Designing an antibody Fv against a bacterial DsrE family protein

The target is a DsrE family protein from bacteria, with this sequence: MNTLIIINDPPYGTERLYNGLRLAHALLKREGDVTVFLMGDAVSGAKAGQKTPDGFYNVERMVKRVTTKGRVLLCGTCMDARGIIGEEVVKGAERSTMDALAEITEQADKVLVF

The binder is an antibody Fv that starts as: VH: QVQLVQSGAEVKKPGASVKVSCKASGYTFTKYNMNWVRQAPRQGLEWMGMIARNDRLIRYAQKFKDRVTMTRDTSTSTVYMELSSLRSEDTAVYYCAREYRKGGEFSALDYWGQGTLVTVSS VL: DIVMTQTPLSLSVTPGQPASISCRSSESLVDMDGDNDLYWYLHKPGQPPQLLIYLASNRYSGVPDRFSGSGSGTDFTLKISRVEAEDVGVYYCMQELEDPATFGGGTKVEIK

Predicted starting complex, target first:
């Protein structure tokens, strides 16, 4: 089963990015195929070098975890609009396009928006 | 019974390429990811990458990213690993290994092929 | 990359005696669910590696109960309560928390 998870909200500002990544991880554990597409402020969640205090979650670590068995795609124009370049994002997260999102949406069995 | 049978040993010169095959049987090939791990003489195990069951996800260790290509052929239940621009330090035994999946757990490498010795010498 | 450090490099054990192998990671191996993404393998002479322990402490199917794994975060241990001749080989820990998956340097277990 192919699940597409689209996330719009920023890291740490709300829990939507956090919960979207948790769902992606849980689906991967259930042998699902998962694509996470980060749009808008959510693309900042893929930045490398995020440091959080001990005992607090870390969105970079969560993105890295999803990329081991699933795909994490980043809206390229959203990155450009925020001055985020490829060298600044987690290895395994991929720059993508709205055209690619449309194709993935057509092929997905389920589409969830956070 | 799960089996992973790899192609035979190869001797290559520096700068050449090698393509190692791994034929799977005894399980549903399209439900499991496949990994490649190598072991150089007198050294430990080194992960090279993974090709997902659905062909849409391939992960290469950064060290090999520019030189390795992993492919699969579902009609023959076979995974391939090709390493180009060979160097003497690429002399190693290369293993394919299936990812274990049980009840939604992220998986370990539960079945391994017998290994393929690739020797790179001038 | 997450560095995995094993100690000791080798053990020479009298049959029937316990053995203990340490693995330390450069970063915490705890995932989003609280599981430790740490695995143990045995590479016996003339055989491919075999899985012993998954998620730090769970024995893989068919692995004798004399093998046990423990630990969390960055410090992990594999114990063999009574070493047998068939346990000879090189033991590796591995993390799968993030790419690249990385192995410890190995611990060779021999019979004295």
């Amino acid at each position: 089963m192919n699940t597409l998870i689209i996330i719009n909200d920023p890291p740490y500002g709300t829990e939507r990015l956090y919960n979207g990544l948790r769902l992606a991880h849980a689906l991967l554990k259930r042998e699902g195929d998962v694509t996470v597409f980060l749009m808008g402020d959510a693309v900042s969640g893929a930045k490398a070098g995020q440091k959080t205090p001990d005992g607090f979650y870390n969105v970079e670590r969560m993105v890295k975890r999803v990329t081991t068995k699933g795909r994490v795609l980043l809206c390229g124009t959203c990155m450009d609009a925020r001055g985020i370049i490829g060298e600044e994002v987690v290895k395994g997260a991929e720059r993508s396009t709205m055209d690619a999102l449309a194709e993935i949406t057509e092929q997905a069995d389920k589409v969830l928006v956070f | 019974q799960v089996q992973l049978v790899q192609s035979g040993a190869e001797v290559k010169k520096p700068g050449a390429s090698v393509k190692v095959s791994c034929k799977a049987s005894g399980y549903t090939f399209t439900k499991y990811n496949m990994n490649w791990v190598r072991q150089a003489p007198r050294q430990g195990l080194e992960w090279m990458g993974m090709i997902a069951r659905n062909d849409r996800l391939i992960r290469y260790a950064q060290k090999f990213k520019d030189r390795v290509t992993m492919t699969r052929d579902t009609s023959t239940s076979t995974v391939y690993m090709e390493l180009s621009s060979l160097r003497s330090e690429d002399t190693a035994v290369y293993y394919c290994a299936r990812e274990y999946r049980k009840g939604g757990e992220f998986s370990a490498l539960d079945y391994w092929g017998q290994g393929t010795l690739v020797t790179v010498s001038s | 990359d997450i560095v995995m450090t094993q100690t000791p490099l080798s053990l020479s054990v009298t049959p029937g005696q316990p053995a203990s192998i340490s693995c330390r990671s450069s970063e915490s191996l705890v995932d989003m669910d609280g599981d430790n993404d740490l695995y143990w393998y045995l590479h016996k002479p003339g055989q491919p590696p075999q899985l012993l322990i998954y998620l730090a402490s769970n024995r893989y199917s068919g692995v004798p109960d004399r093998f046990s794994g423990s630990g969390s975060g960055t410090d992990f241990t594999l114990k063999i309560s009574r070493v047998e001749a068939e346990d000879v080989g090189v033991y590796y820990c591995m993390q799968e928390l993030e790419d690249p998956a990385t192995f410890g340097g190995g611990t060779k277990v021999e019979i004295k």

The site spans two helical stretches rich in basic residues, Leu21 to Arg30 and Arg61 to Lys69, plus adjoining loops and strands. Binder residues carry H: (heavy chain) or L: (light chain), target residues have no prefix, and numbering is sequential along each chain. All structures and binding outcomes here are computed rather than measured.

Trial 1. Introduced into the starting design, L:Met32→Tyr and L:Glu98→Asn are predicted to impair binding. The tyrosine keeps methionine's contacts with Arg22, His25 and Met62 but loses Arg65, while the uncharged asparagine gives up a salt bridge to Lys64. Either loss could matter.

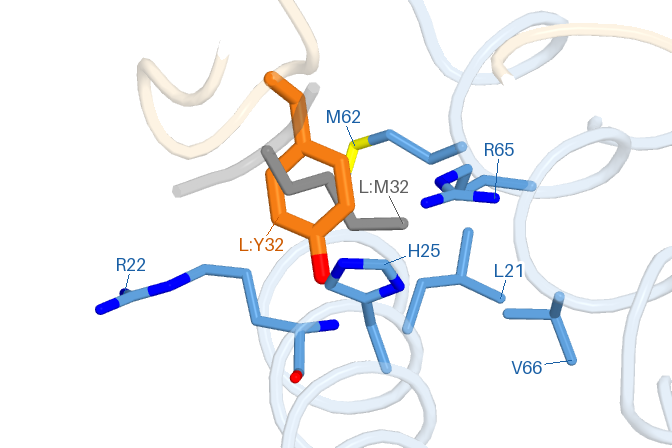
L:Met32→Tyr beside Arg22, His25, Met62 and Arg65, with the old side chain gray, the new one orange and target residues blue. Here and below, any dashes link polar atoms that lie close in one sampled model; the text counts only contacts that most of the models share.

Trial 2. Relative to the best design so far, H:Leu57→Thr with H:Gly104→Asn seems to strongly disfavor modelled complex formation. The shorter threonine loses leucine's packing against Lys69 and Gly70. The asparagine settles against Lys29, but H:Phe106 loses Leu28, Lys29 and Arg65, suggesting a disturbed CDR-H3 loop.

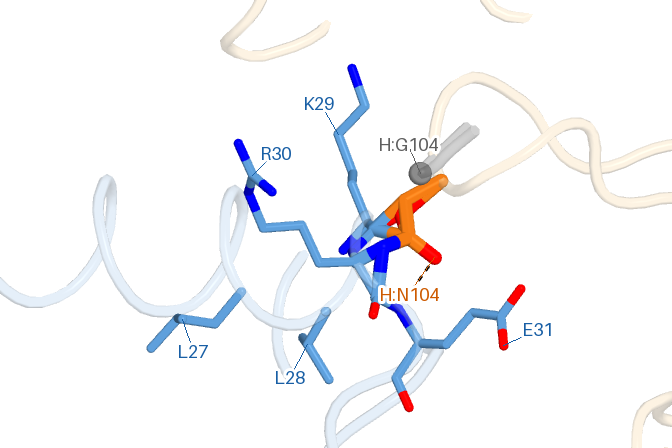
H:Gly104→Asn beside Leu28, Lys29 and Arg30.

Trial 3. Summed up briefly, the prediction for H:Asn54→Arg, H:Gly104→Tyr, L:Asp31→Tyr and L:Asp37→Trp is far worse. No reliable pose emerges, so the new contacts are unknown. The replaced residues supply a hydrogen bond to target Asp33 and salt bridges to Lys29 and Arg65, which the bulky replacements probably cannot reproduce.

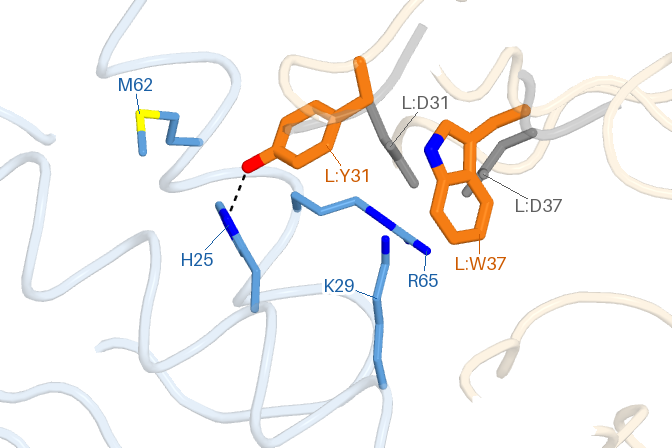
L:Asp31→Tyr and L:Asp37→Trp with His25, Lys29, Met62 and Arg65.

Trial 4. With L:Val30→Asp and L:Asp31→Trp, binding is expected to decrease. In CDR-L1, the backbone hydrogen bond from L:Val30 to Arg61 disappears. Tryptophan lies against His25 and Arg65 but cannot replace the salt bridges to Lys29 and Arg65, and the new aspartate next door does not take them over.

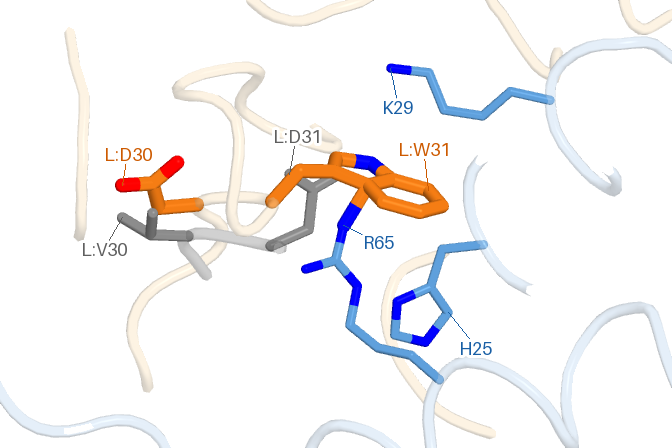
L:Val30→Asp and L:Asp31→Trp with His25, Lys29 and Arg65.

Trial 5. The variant with H:Arg56→Met and L:Val30→Leu is predicted to engage the target about as strongly as the best design so far, and is not kept. Methionine loses a hydrogen bond to Gln107 and only grazes Arg71. Leucine preserves the bond to Arg61, which uses the binder's backbone.

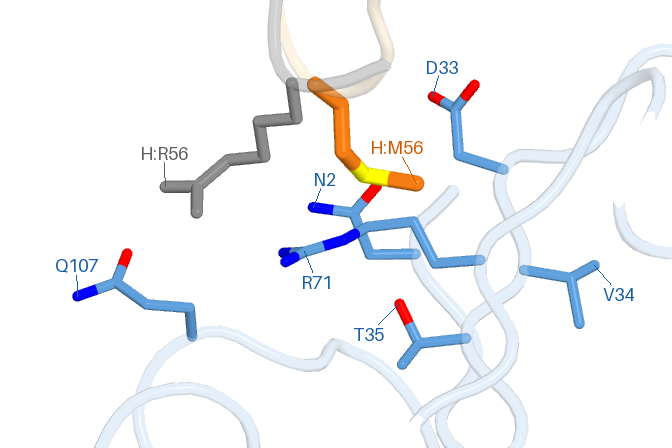
H:Arg56→Met near target Asp33, Arg71 and Gln107.

Trial 6. Here H:Phe106→Glu and L:Met32→Tyr are examined. Predicted binding is greatly diminished. The CDR-H3 phenylalanine spans both helices, touching His25, Leu28, Lys29, Arg65 and Lys69, whereas glutamate offers only a salt bridge to Arg65. Tyrosine again loses Arg65. Complementary charge appears a poor trade for broad nonpolar packing.

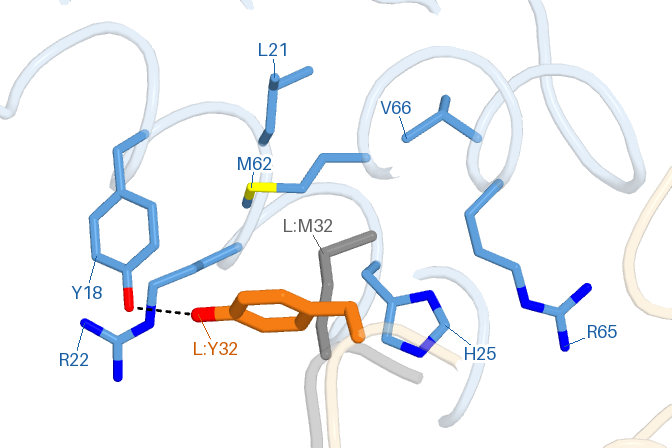
L:Met32→Tyr among Leu21, Arg22, His25, Met62 and Arg65.

Trial 7. Introduced together, H:Glu105→Asp and L:Ser28→Asp impair computed binding. Local contacts do not explain this: H:Asp105 merely brushes Lys29, and L:Asp28 keeps the backbone bond to Arg61. The cost may be indirect, since H:Phe106 loses Arg65 and L:Asp31 loses its salt bridge to Lys29.

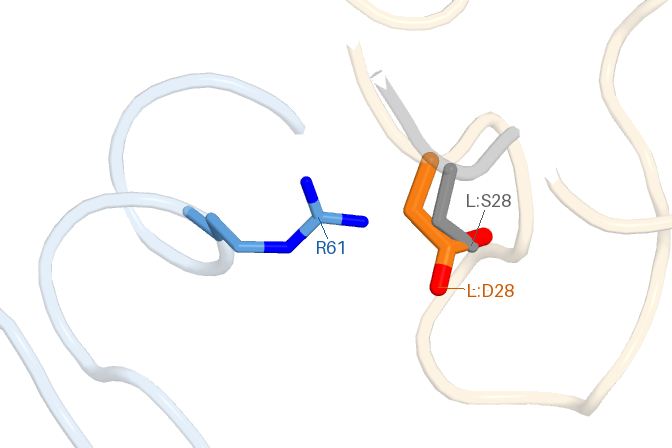
L:Ser28→Asp beside Arg61.

Trial 8. Against the best design so far, H:Arg59→Trp with L:Asp31→Leu is predicted to disfavor complex formation sharply. The variant cannot be placed with confidence. The original CDR-H2 arginine hydrogen-bonds to the backbone of Thr67, Gly70 and Gly92, a network tryptophan is unlikely to match, and leucine lacks the charge to pair with Lys29 and Arg65.

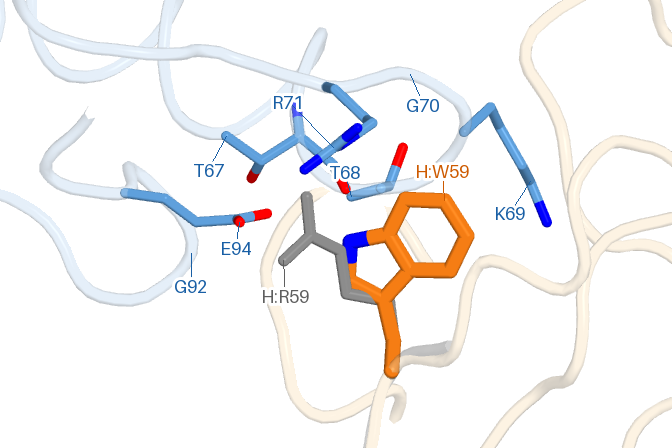
H:Arg59→Trp, laid onto the earlier design's pose, near Thr67, Gly70 and Gly92.

Trial 9. In a word, the prediction for H:Asn54→Asp with H:Gly104→Tyr is worse. The hydrogen bond from H:Asn54 to target Asp33 vanishes, plausibly because two carboxylates repel. Tyrosine adds packing and a hydrogen bond with Arg30, and the neighboring backbone bonds to Glu31, so new contacts alone do not guarantee progress.

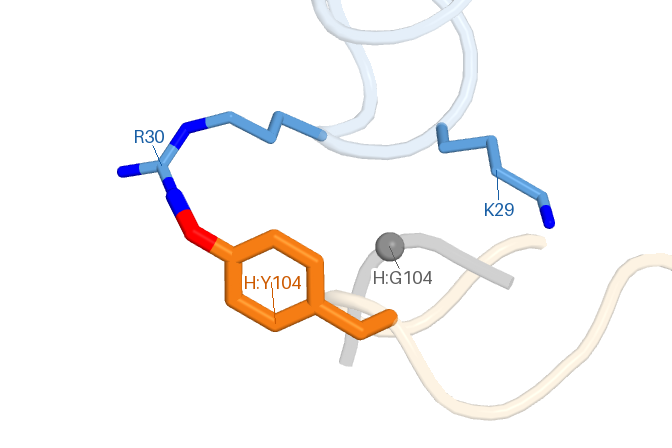
H:Gly104→Tyr beside Lys29 and Arg30.

Trial 10. With H:Gly103→Ala and L:Ser28→Arg, binding is expected to stay about level. Alanine adds only glancing contact with Lys29 and Glu31, and arginine retains serine's backbone bond to Arg61. Neither substitution is carried forward.

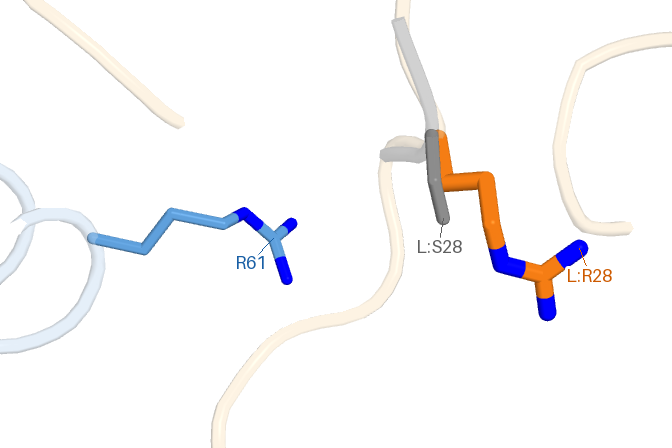
L:Ser28→Arg beside Arg61.

Trial 11. The variant with H:Asn33→Gln and L:Asp31→Tyr is modelled as engaging the target far less strongly than the best design so far, still the starting one. Glutamine, like asparagine, scarcely reaches Lys69. Tyrosine rests on His25 and Arg65 without the aspartate's salt bridges, and hydrogen bonds to Gly70 and Arg61 are lost elsewhere.

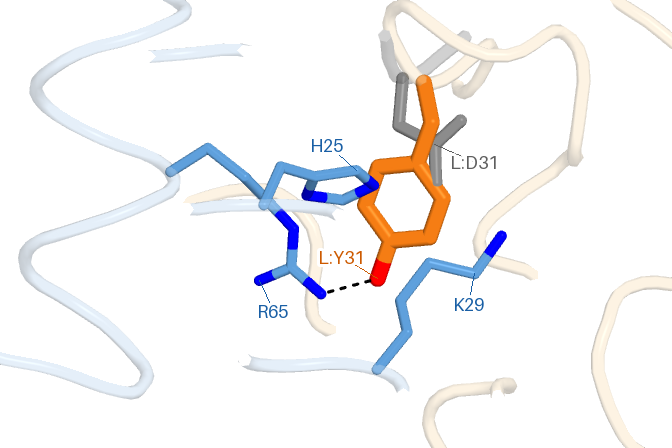
L:Asp31→Tyr with His25, Lys29 and Arg65.

Trial 12. Introduced into this binder, H:Asn33→Trp and L:Asp99→Val improve predicted binding, and both are kept. The CDR-H1 tryptophan packs against Lys69, valine keeps the CDR-L3 contact with Thr68, and H:Met50 now meets both target residues. Nonpolar cover probably suits threonine's methyl group and lysine's hydrocarbon stem, although H:Leu57, H:Arg59 and H:Phe106 each lose some packing.

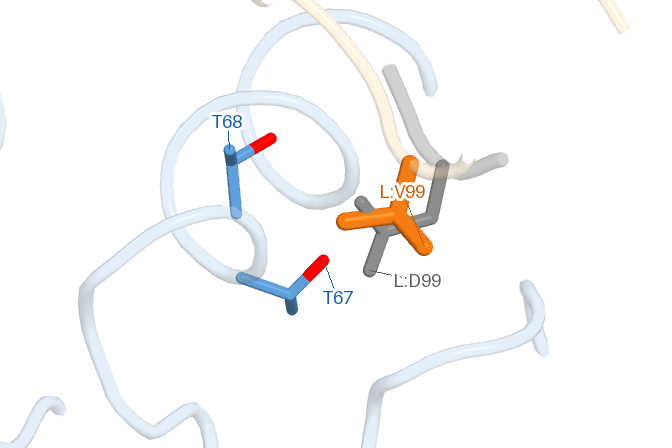
L:Asp99→Val beside Thr67 and Thr68.

Trial 13. Relative to that new design, H:Ala52→Ser with H:Arg101→Tyr seems to favor modelled complex formation, and both carry forward. Neither alanine nor serine makes steady target contact. Where arginine lies against Glu31, tyrosine meets Leu28, Lys29 and Lys69, and a neutral ring plausibly suits these basic surroundings. H:Gly103 gains a backbone bond to Lys29, while H:Phe106 loses Leu28 and Lys29.

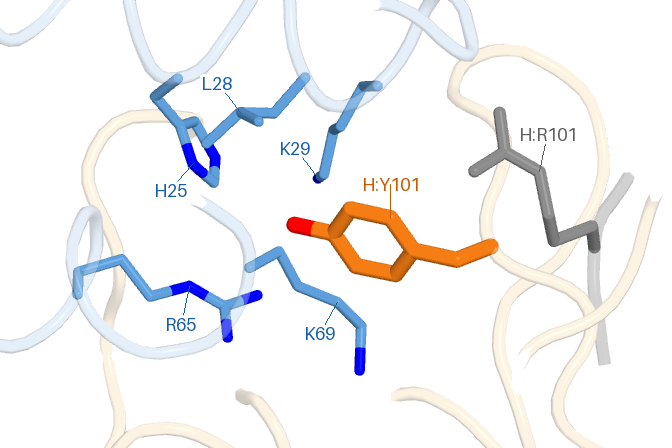
H:Arg101→Tyr near Leu28, Lys29 and Lys69, with the old binder laid onto the new pose.

Trial 14. In a word, H:Trp33→Asp with L:Met32→Ile is predicted to be worse. Aspartate hardly reaches Lys69 despite its opposite charge, and H:Met50 loses Thr68. Isoleucine keeps methionine's partners, which points toward the lost tryptophan packing, though the two effects are not separated.

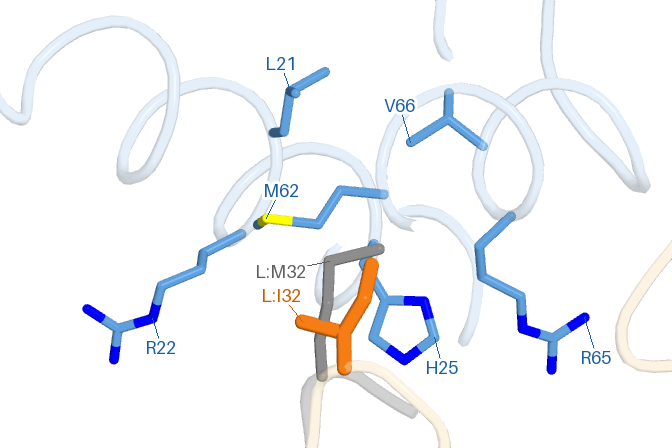
L:Met32→Ile among Arg22, His25, Met62 and Arg65.

Trial 15. With H:Phe106→Met, H:Ser107→Gly, L:Asp33→Val and L:Glu96→Leu, binding is expected to increase, and all four are kept. Phenylalanine by now has no steady contact, whereas flexible methionine reaches Leu28, Lys29 and Lys69. Glycine just skims Lys69. Valine trades polar bonds with His25 and Lys29 for packing against Ala26 and Lys29, and leucine trades bonds with Arg65 and Lys69 for contact with Thr68. Together, the added packing appears to outweigh the lost salt bridges.

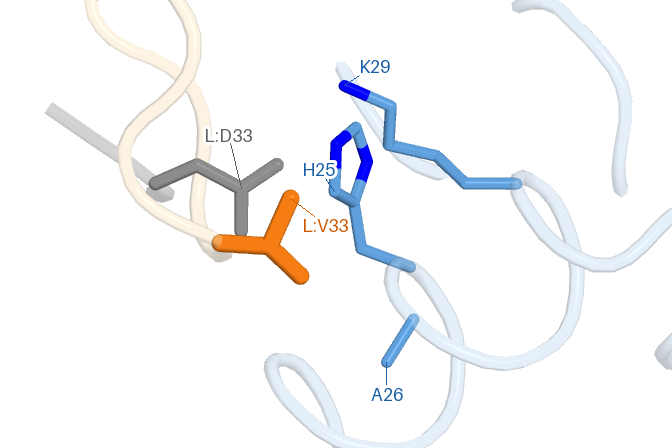
L:Asp33→Val beside His25, Ala26 and Lys29.

Trial 16. The variant with H:Leu57→His, H:Tyr101→Trp, H:Gly104→Tyr and L:Met32→Ile is predicted to engage the target far less strongly than the best design so far. Histidine adds contact with Arg71, but tryptophan loses tyrosine's hydrogen bonds to the Leu28 and Glu31 backbone. The backbone bonds from H:Gly104 to Lys29 also disappear, and isoleucine loses Leu21 and Met62. Any of these losses may contribute.

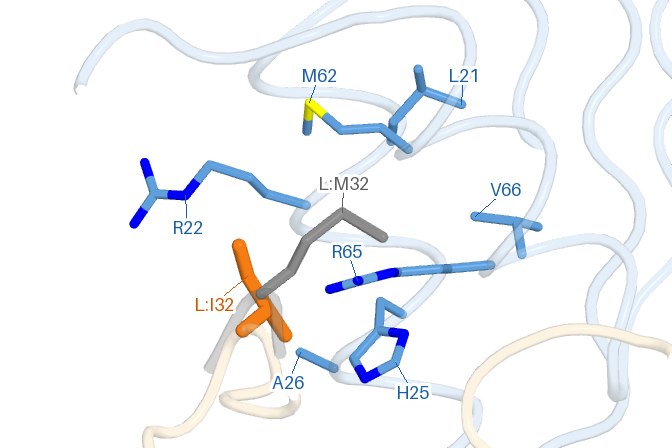
L:Met32→Ile among Leu21, Arg22, His25 and Met62.

The best design overall comes from trial 15 and is predicted to bind far better than the start, with a confidently modelled interface. It carries H:Asn33→Trp, H:Ala52→Ser, H:Arg101→Tyr, H:Phe106→Met, H:Ser107→Gly, L:Asp33→Val, L:Glu96→Leu and L:Asp99→Val.

Its sequence is: VH: QVQLVQSGAEVKKPGASVKVSCKASGYTFTKYWMNWVRQAPRQGLEWMGMISRNDRLIRYAQKFKDRVTMTRDTSTSTVYMELSSLRSEDTAVYYCAREYYKGGEMGALDYWGQGTLVTVSS VL: DIVMTQTPLSLSVTPGQPASISCRSSESLVDMVGDNDLYWYLHKPGQPPQLLIYLASNRYSGVPDRFSGSGSGTDFTLKISRVEAEDVGVYYCMQLLEVPATFGGGTKVEIK

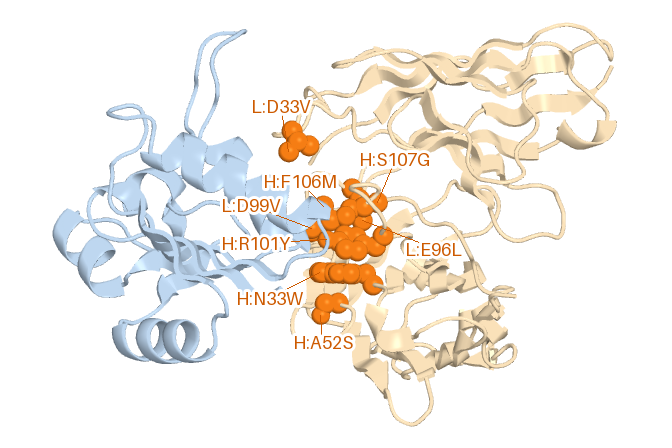
The final complex, with the target pale blue, the binder pale orange and side chains that differ from the start as orange spheres.

Because substitutions always come in groups, the preference at any one position is an inference. The predictions favor acidic side chains at L:Asp31, L:Asp35 and L:Asp37 around Lys29, at H:Glu99 for Lys69, and at L:Glu27 and L:Glu98 for Arg61 and Arg65. They favor nonpolar packing around Thr68 and Lys69 from H:Trp33, H:Met50, H:Met106, L:Leu96 and L:Val99, and along the other helix from L:Met32 and L:Val33. They also favor hydrogen bonds to the target's backbone from H:Arg53, H:Arg59, H:Tyr101 and H:Gly104.

The predictions disfavor every variant that puts an aromatic or aliphatic residue in place of L:Asp31, enlarges H:Gly104, or replaces L:Met32, H:Asn54 or H:Leu57. They also argue against adding acid simply because the site is basic, particularly at H:Trp33 and H:Met106, where the favored side chains are nonpolar and long enough to lie against a lysine.